# Antibody substitutions against an archaeal RNA-binding protein

Our target was an RNA-binding protein from Archaea.

Target sequence: MLRQAKDKSTPVTIRIGKEGITDSVVSELSDQLSKRDIVKAKANRGLLNGSTERTQAFESLADATGSRLVHTRGNTAVFWSGRS

Starting antibody Fv, with heavy and light chains each numbered sequentially: VH: DVQLQESGPSLVKPSQTLSLTCSVTGDSKSKPDESWIRKFPGNRLEYMGFVYYDGRIYYNPSLKSRISITRDTSKNQYYLDLNSVTTEDTATYYCANYLVMYWGQGTLVTVSA VL: DIVLTQSPATLSVTPGNSVSLSCRASQSLLGFLHWYQQKSHESPRLLIKYAKSINSGIPSRFSGSGSGTDFTLSINSVETEDFGMYFCQQLYGKLRTFGGGTKLEIK

This is the structural model for those sequences.
Amino acid sequence: MLRQAKDKSTPVTIRIGKEGITDSVVSELSDQLSKRDIVKAKANRGLLNGSTERTQAFESLADATGSRLVHTRGNTAVFWSGRS
Amino acid sequence: DVQLQESGPSLVKPSQTLSLTCSVTGDSKSKPDESWIRKFPGNRLEYMGFVYYDGRIYYNPSLKSRISITRDTSKNQYYLDLNSVTTEDTATYYCANYLVMYWGQGTLVTVSA
Amino acid sequence: DIVLTQSPATLSVTPGNSVSLSCRASQSLLGFLHWYQQKSHESPRLLIKYAKSINSGIPSRFSGSGSGTDFTLSINSVETEDFGMYFCQQLYGKLRTFGGGTKLEIK
């Protein structure tokens, strides 16, 4: 599980654009997590300034989707559904 | 549809413990999470704390020495204890889900000698 | 703590006119902001999710806008049933804080 979360070949399937965190981003992430154990998301460059802001934003997104933030690197975050 | 309902005493004496129950009905698929919020006279809302579905708990720092939030997932019930109350704890107390999308009806608790 | 400042504190309006209510945050919320309505003797009702999304069952005359630190709730053509208190709330931090509220009243 954690090794898959760090795997660079795992594709980004959620992008967080200039509008930031929207209901559609939360809904899409929730939907993907209902189908897969691990989902990787990436925020647009410049949206989140600094590692503290990035971690807080991704933690808030995990909370909103009932999931866990298990890995971050730059503007990329990996969420775990909590299953298996 | 999800319904939340607070229950407990409406009058509590100073220095006692305020104890409330939140009963959740109509939802068999949501994760077992819950929040407590209170509204003071004068329309000020204060977030008191939450229990997350995986059991993690958070308390508002202004209350952390006095507050306890617990749950019984088999009964779909959540419990608030607030110790050592004063008249400043007089408020309407609400339960809500974690994301504060559904609110209970609220219960007025008066702290008076 | 994240401070939310709502303005104005009271807004008087004639039914049929449109209004905007302001909520300003002490730091960026990235859209983690909800709007609630509370009428006398009722529990709060969720109007707007994540700054912009109208909650199910809410009339389309309500809309939300803004991001970052400045957020607006708009009511197009206010109806008599809309009078009451309006609160913003942030869900960015674990300590979910509320604004002080705006009272919408008949002019």

All the structures and effects on binding here came from computational prediction, and none from a laboratory experiment.

## Light chain, L to D at position 30

We began in CDR-L1, with L to D at position 30 of the light chain. The predicted effect on binding was very unfavorable. In the parent, meaning the best design so far, this leucine rested against the target's L48 and A57, and its backbone hydrogen-bonded to that of target I21. With aspartate, the antibody could not be placed with confidence. A charge is costly to bury against nonpolar side chains, which may have been the trouble. We kept the parent.

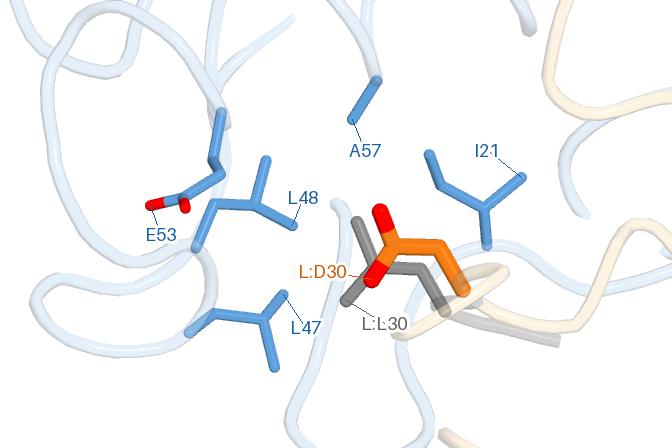
Light L to D at position 30 near target I21, L48 and A57, with the old side chain in gray, the new one in orange and target residues in blue. Here and below, any dashes link polar atoms that lie close in one sampled model; the text follows the consensus of the predictions, so the two can differ.

## Light chain, G to V at position 31 and Y to N at position 92

The next step paired G to V at position 31 with Y to N at position 92, both in the light chain, and gave a large loss in predicted affinity. Valine, like glycine, only grazed target I21. In CDR-L3, Y92 had lain against the target's helical Q56 and A57, with backbone hydrogen bonds to Q56 and S60. Asparagine offered just a hydrogen bond to S60.

The pose also shifted: heavy Y53 lost its hold on target G66, and light L30 lost its backbone bond to I21. Removing the aromatic ring was a plausible cause, but we could not separate the two substitutions. Neither was kept.

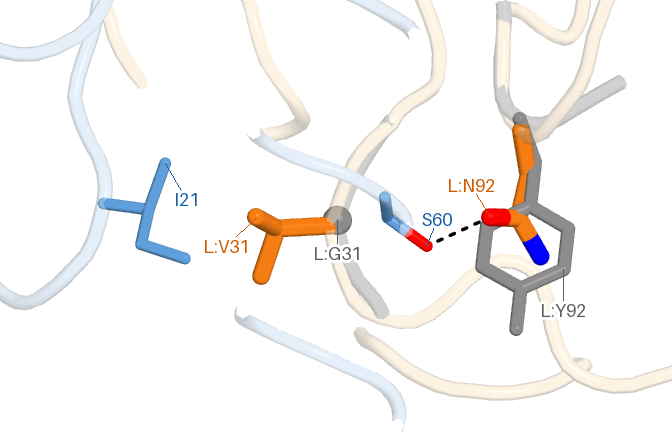
Light Y to N at position 92 and G to V at position 31 near target I21 and S60, with the old binder laid onto the new pose.

## Heavy chain, Y to F at position 53

Moving to CDR-H2, we came to Y to F at position 53 of the heavy chain, which the prediction placed about level with the parent. Tyrosine had packed against G66, in a target loop, and hydrogen-bonded to its backbone. Phenylalanine, lacking the hydroxyl, lost that bond but covered both G66 and S67. Meanwhile, heavy K31 gained a hydrogen bond to the target backbone at S81, and heavy Y52 did so at A62 and S67. The original bond looked dispensable, and the parent stayed.

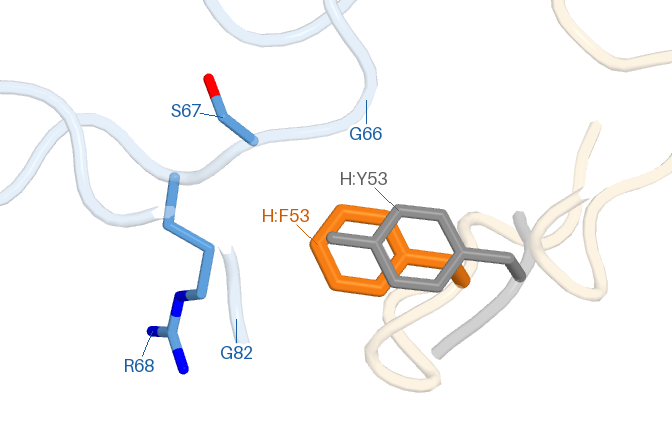
Heavy Y to F at position 53, beside target G66, S67 and R68.

## Heavy chain, K to R at position 31, and light chain, F to W at position 32

This step combined heavy K to R at position 31 with light F to W at position 32. The computed verdict was that the pair strongly destabilized binding. Heavy K31 had donated a hydrogen bond to the backbone of target G66, while light F32 had nestled against target I21, S60 and L61. The variant had no reliable pose to inspect. Tryptophan may have been too large for that spot, although arginine could also have been responsible. We dropped both.

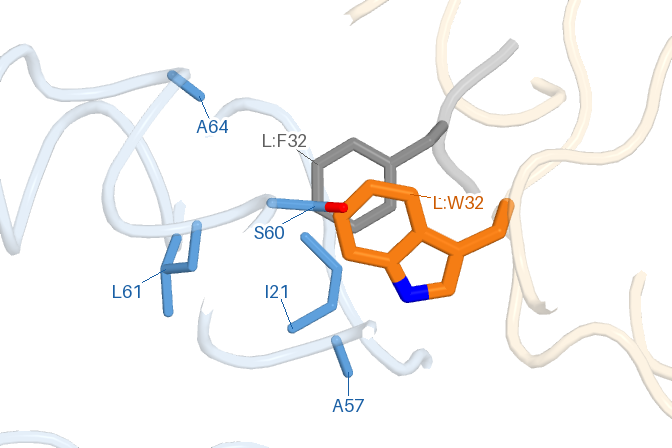
Light F to W at position 32, among target I21, S60, L61 and A64.

## Heavy chain, Y to S at position 52

Back in CDR-H2, heavy Y to S at position 52 had an essentially neutral effect on predicted binding. The tyrosine had only brushed target A62, D63, G66 and S67, and serine made no lasting contact. The ring had apparently contributed little in this parent, which we retained.

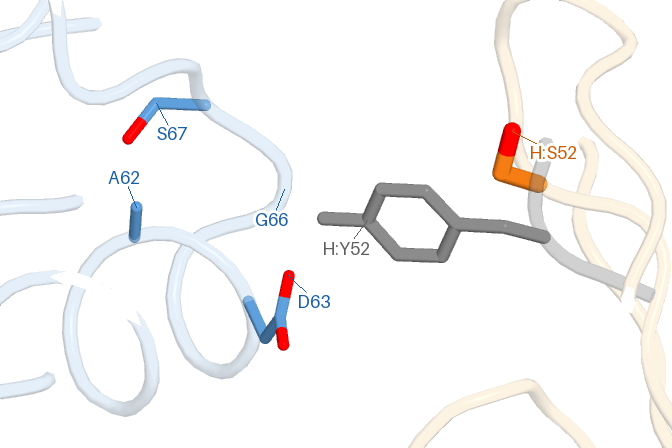
Heavy Y to S at position 52, near target A62, D63, G66 and S67.

## Light chain, K to E at position 49

Then came a framework substitution, light K to E at position 49, and predicted affinity fell sharply. The lysine had formed a salt bridge with D23, on a target helix. With glutamate, no dependable pose emerged. Reversing the charge would turn an attraction into a repulsion, which was the likely explanation and a reminder that framework residues can be part of an interface. Lysine stayed.

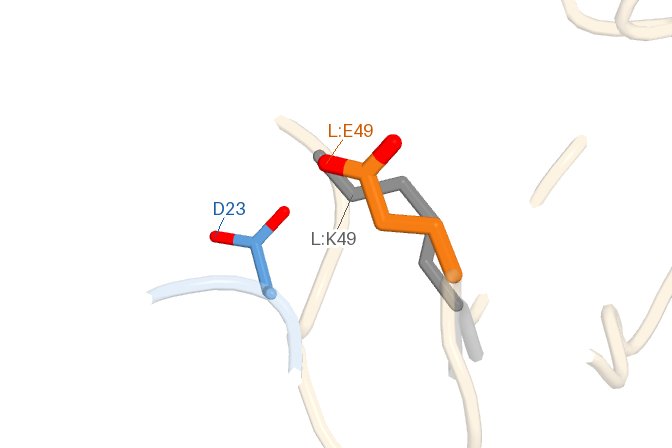
Light K to E at position 49, with target D23.

## Heavy chain, Y to N at position 52 and Y to T at position 53

Here two heavy substitutions came together, Y to N at position 52 and Y to T at position 53. Modelling put the variant roughly even with the parent. Neither smaller residue engaged the target consistently, so the glancing contacts of Y52 disappeared along with the packing and hydrogen bond of Y53 at target G66. Heavy K31 lost its bond to G66 as well. This edge of the interface seemed tolerant, but the pair was not carried forward.

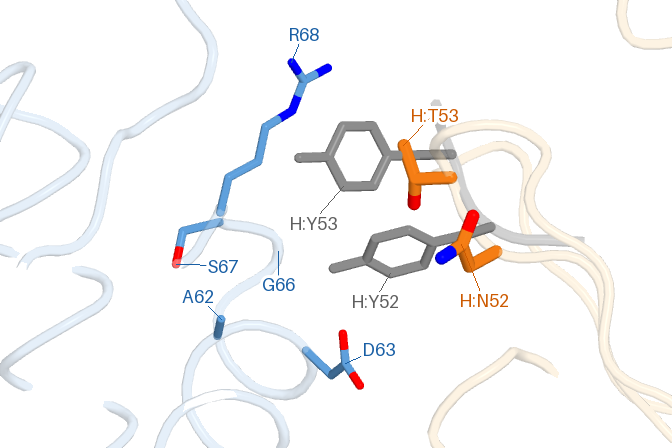
Heavy Y to N at position 52 and Y to T at position 53, near target D63, G66, S67 and R68.

## Heavy chain, Y to I at position 98

In CDR-H3, heavy Y to I at position 98 was judged stabilizing for predicted binding. Tyrosine had packed against the target's helical D63 and hydrogen-bonded to it, whereas isoleucine made no regular contact.

So where might the gain have come from? D63 acquired other partners: a hydrogen bond from heavy Y52 and a salt bridge from light R96. Heavy Y53, however, let go of target G66. Removing the ring may have opened the aspartate to better pairing. This variant became the parent.

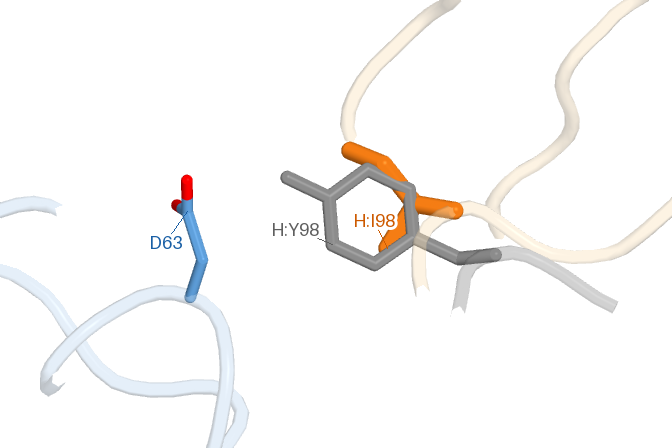
Heavy Y to I at position 98, with target D63.

## Heavy chain, D to Y at position 33

The next step, heavy D to Y at position 33 in CDR-H1, was favorable for predicted binding. Aspartate had made no stable contact, while tyrosine packed onto target G66. Glycine leaves its backbone exposed, so a flat ring can lie close against it. Removing a negative charge near target D63 may also have helped.

Heavy L99 moved its packing from target A64 to T65, and the salt bridge between light R96 and D63 disappeared, so that bridge was evidently not essential. We carried the tyrosine forward.

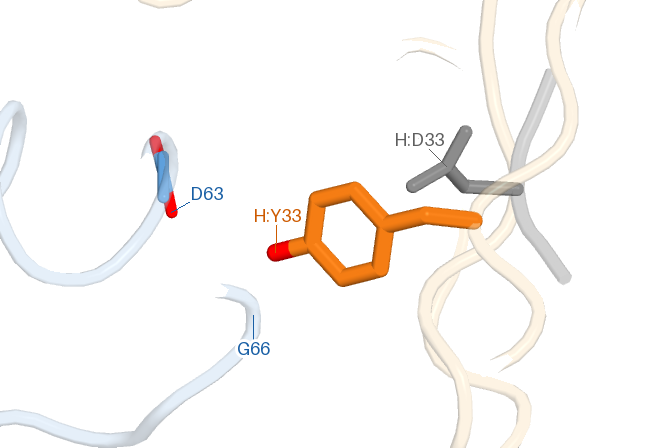
Heavy D to Y at position 33, beside target D63 and G66.

## Heavy chain, Y to R at position 33, and light chain, G to D at position 93

We then had heavy Y to R at position 33 together with light G to D at position 93, which brought a loss in predicted affinity. Arginine still packed on target G66 and even added a hydrogen bond to its backbone. In CDR-L3, aspartate skimmed target Q56 much as glycine had, and heavy L99 slid back from target T65 to A64. These contacts did not explain the decline, and we could not assign it to either substitution. The parent stood.

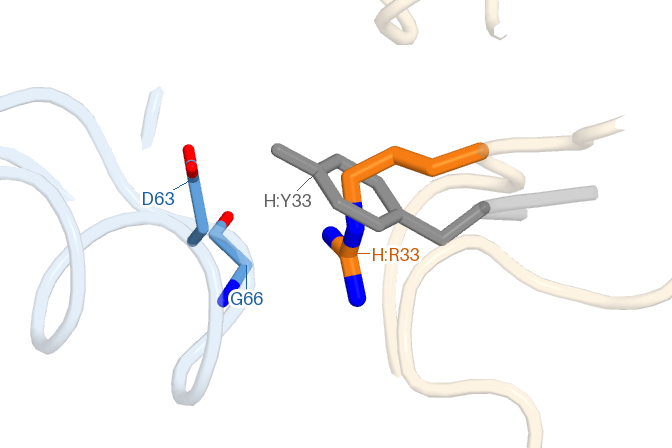
Heavy Y to R at position 33, beside target D63 and G66.

## Heavy chain, Y to R at position 52, and light chain, G to N at position 31

This step joined heavy Y to R at position 52 with light G to N at position 31, and the prediction placed it above the parent. Arginine gave up the tyrosine's hydrogen bond to target D63 and sat near the like charge of target R68, hardly an obvious advantage. Asparagine, where glycine had scarcely met the target, hydrogen-bonded to the loop backbone at E19 and I21. Heavy Y53 also recovered its bond to target G66.

An amide is well suited to exposed backbone, which made asparagine a tempting explanation, but neither substitution was tried alone. Both entered the new parent.

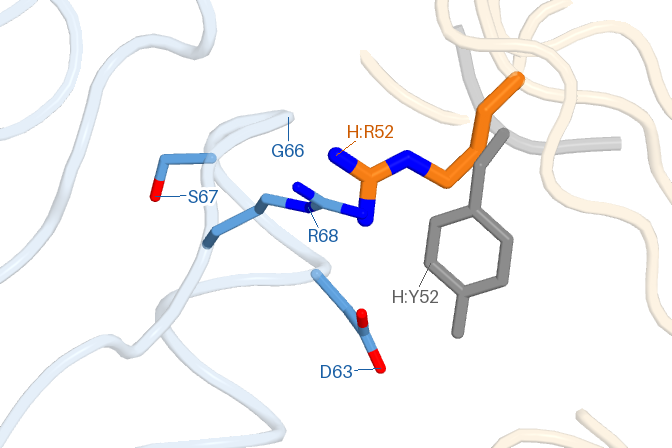
Heavy Y to R at position 52, near target D63, G66 and R68.

## Heavy chain, L to N at position 99

For heavy L to N at position 99, in CDR-H3, the computed verdict on binding was roughly neutral. Leucine had packed on target T65 and G66, while asparagine merely brushed A64. Heavy K31 and Y53 both lost their bonds to the G66 backbone. The contacts did not reveal why this cost so little. We kept leucine.

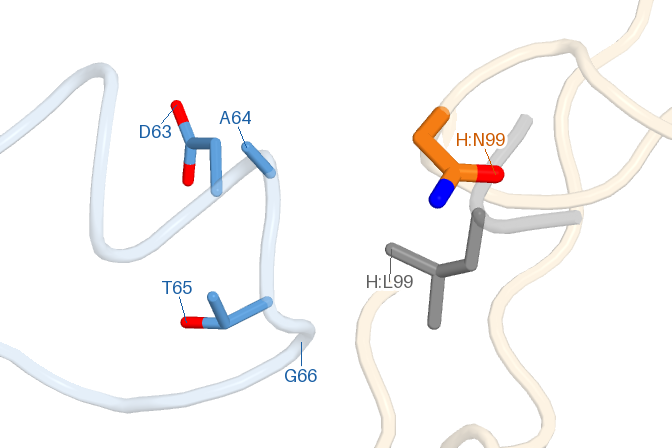
Heavy L to N at position 99, near target A64, T65 and G66.

## Light chain, L to R at position 30

Returning to CDR-L1, light L to R at position 30 was strongly unfavorable for predicted binding. In this parent, leucine packed on target A57. Arginine lay against L48 instead, and heavy K31 lost its hydrogen bond to target G66. Both charges had now fared badly here, suggesting that the site preferred a compact nonpolar side chain. Leucine remained.

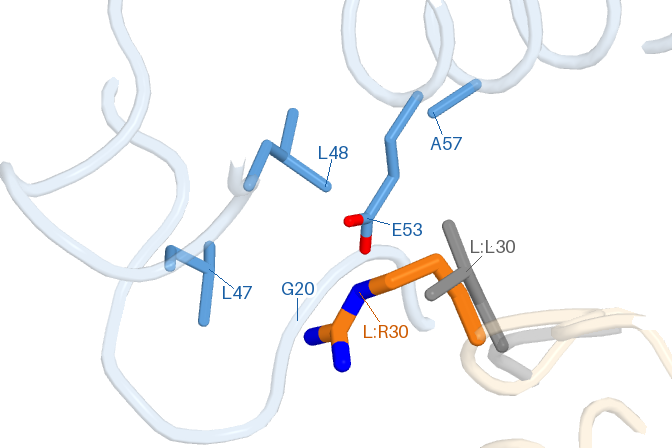
Light L to R at position 30, near target L48, E53 and A57.

## Heavy chain, D to G at position 54

With heavy D to G at position 54, in CDR-H2, predicted affinity stayed near parity. Aspartate had formed a salt bridge with R68 on a target strand, and glycine made no persistent contact. Heavy R52 gained a salt bridge to target E59, and heavy Y53 packed on R68. Against that, heavy K31 and Y53 lost their bonds to target G66, and light K94 lost a salt bridge to target D63. The gains may have offset the losses, and the parent was unchanged.

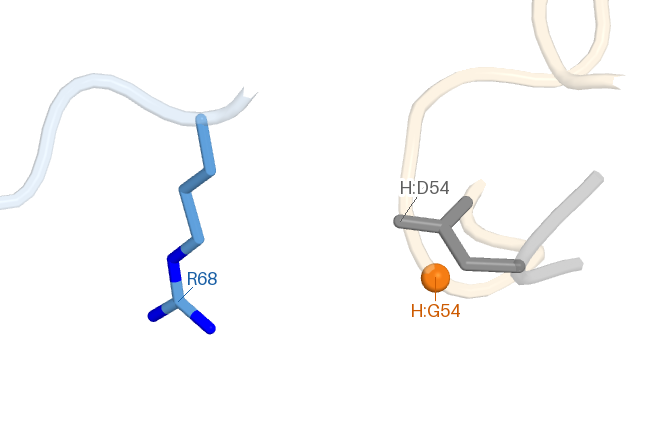
Heavy D to G at position 54, with target R68.

## Light chain, S to T at position 53

In CDR-L2, light S to T at position 53 was modelled as about level with the parent. Serine had both packed against target D23 and hydrogen-bonded to it. Threonine preserved only the packing, which suggested that this hydrogen bond mattered little. We stayed with serine.

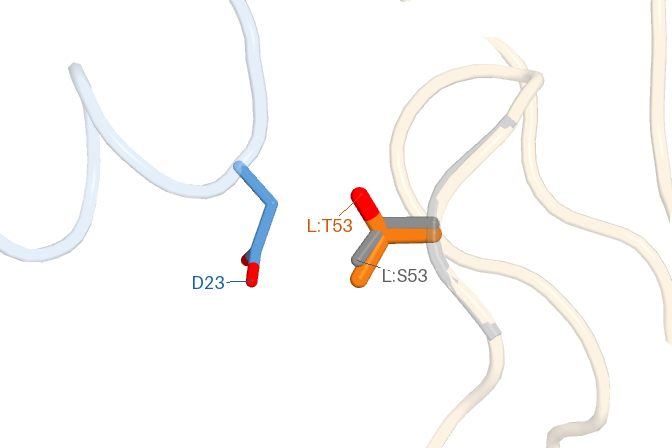
Light S to T at position 53, with target D23.

## The resulting design and the target's preferences

The best design came from the step that paired heavy R52 with light N31. It carried heavy D to Y at position 33, Y to R at position 52 and Y to I at position 98, plus light G to N at position 31. Its predicted binding was far better than that of the start, with a confidently modelled interface.

Final sequence: VH: DVQLQESGPSLVKPSQTLSLTCSVTGDSKSKPYESWIRKFPGNRLEYMGFVRYDGRIYYNPSLKSRISITRDTSKNQYYLDLNSVTTEDTATYYCANILVMYWGQGTLVTVSA VL: DIVLTQSPATLSVTPGNSVSLSCRASQSLLNFLHWYQQKSHESPRLLIKYAKSINSGIPSRFSGSGSGTDFTLSINSVETEDFGMYFCQQLYGKLRTFGGGTKLEIK

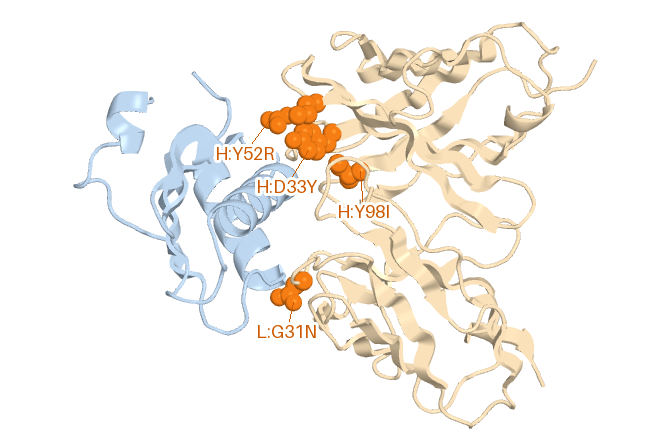
The whole final complex, with the target in pale blue, the binder in pale orange and side chains that differ from the start as orange spheres.

So what did this target want? On the light chain, the predictions favored a nonpolar residue at position 30 against target A57, and a positive one at position 49 facing target D23. Aromatic residues completed that surface: F32 on target I21, S60 and L61, Y92 on Q56, and Y50 on T22, D23 and V26. The evidence for F32 and Y92 came from paired substitutions, and Y50 was never varied.

On the heavy chain, the predictions favored an aromatic ring at position 33 over target D63 and G66, and isoleucine over tyrosine at position 98. They also favored heavy R52 together with light N31, whose amide suited the target backbone at E19 and I21. Heavy positions 52, 53, 54 and 99 and light position 53 tolerated the loss of individual contacts.

Above all, the predictions argued against a charge at light position 30 or an acid at light position 49. More tentatively, they counselled against enlarging light F32 or shrinking light Y92.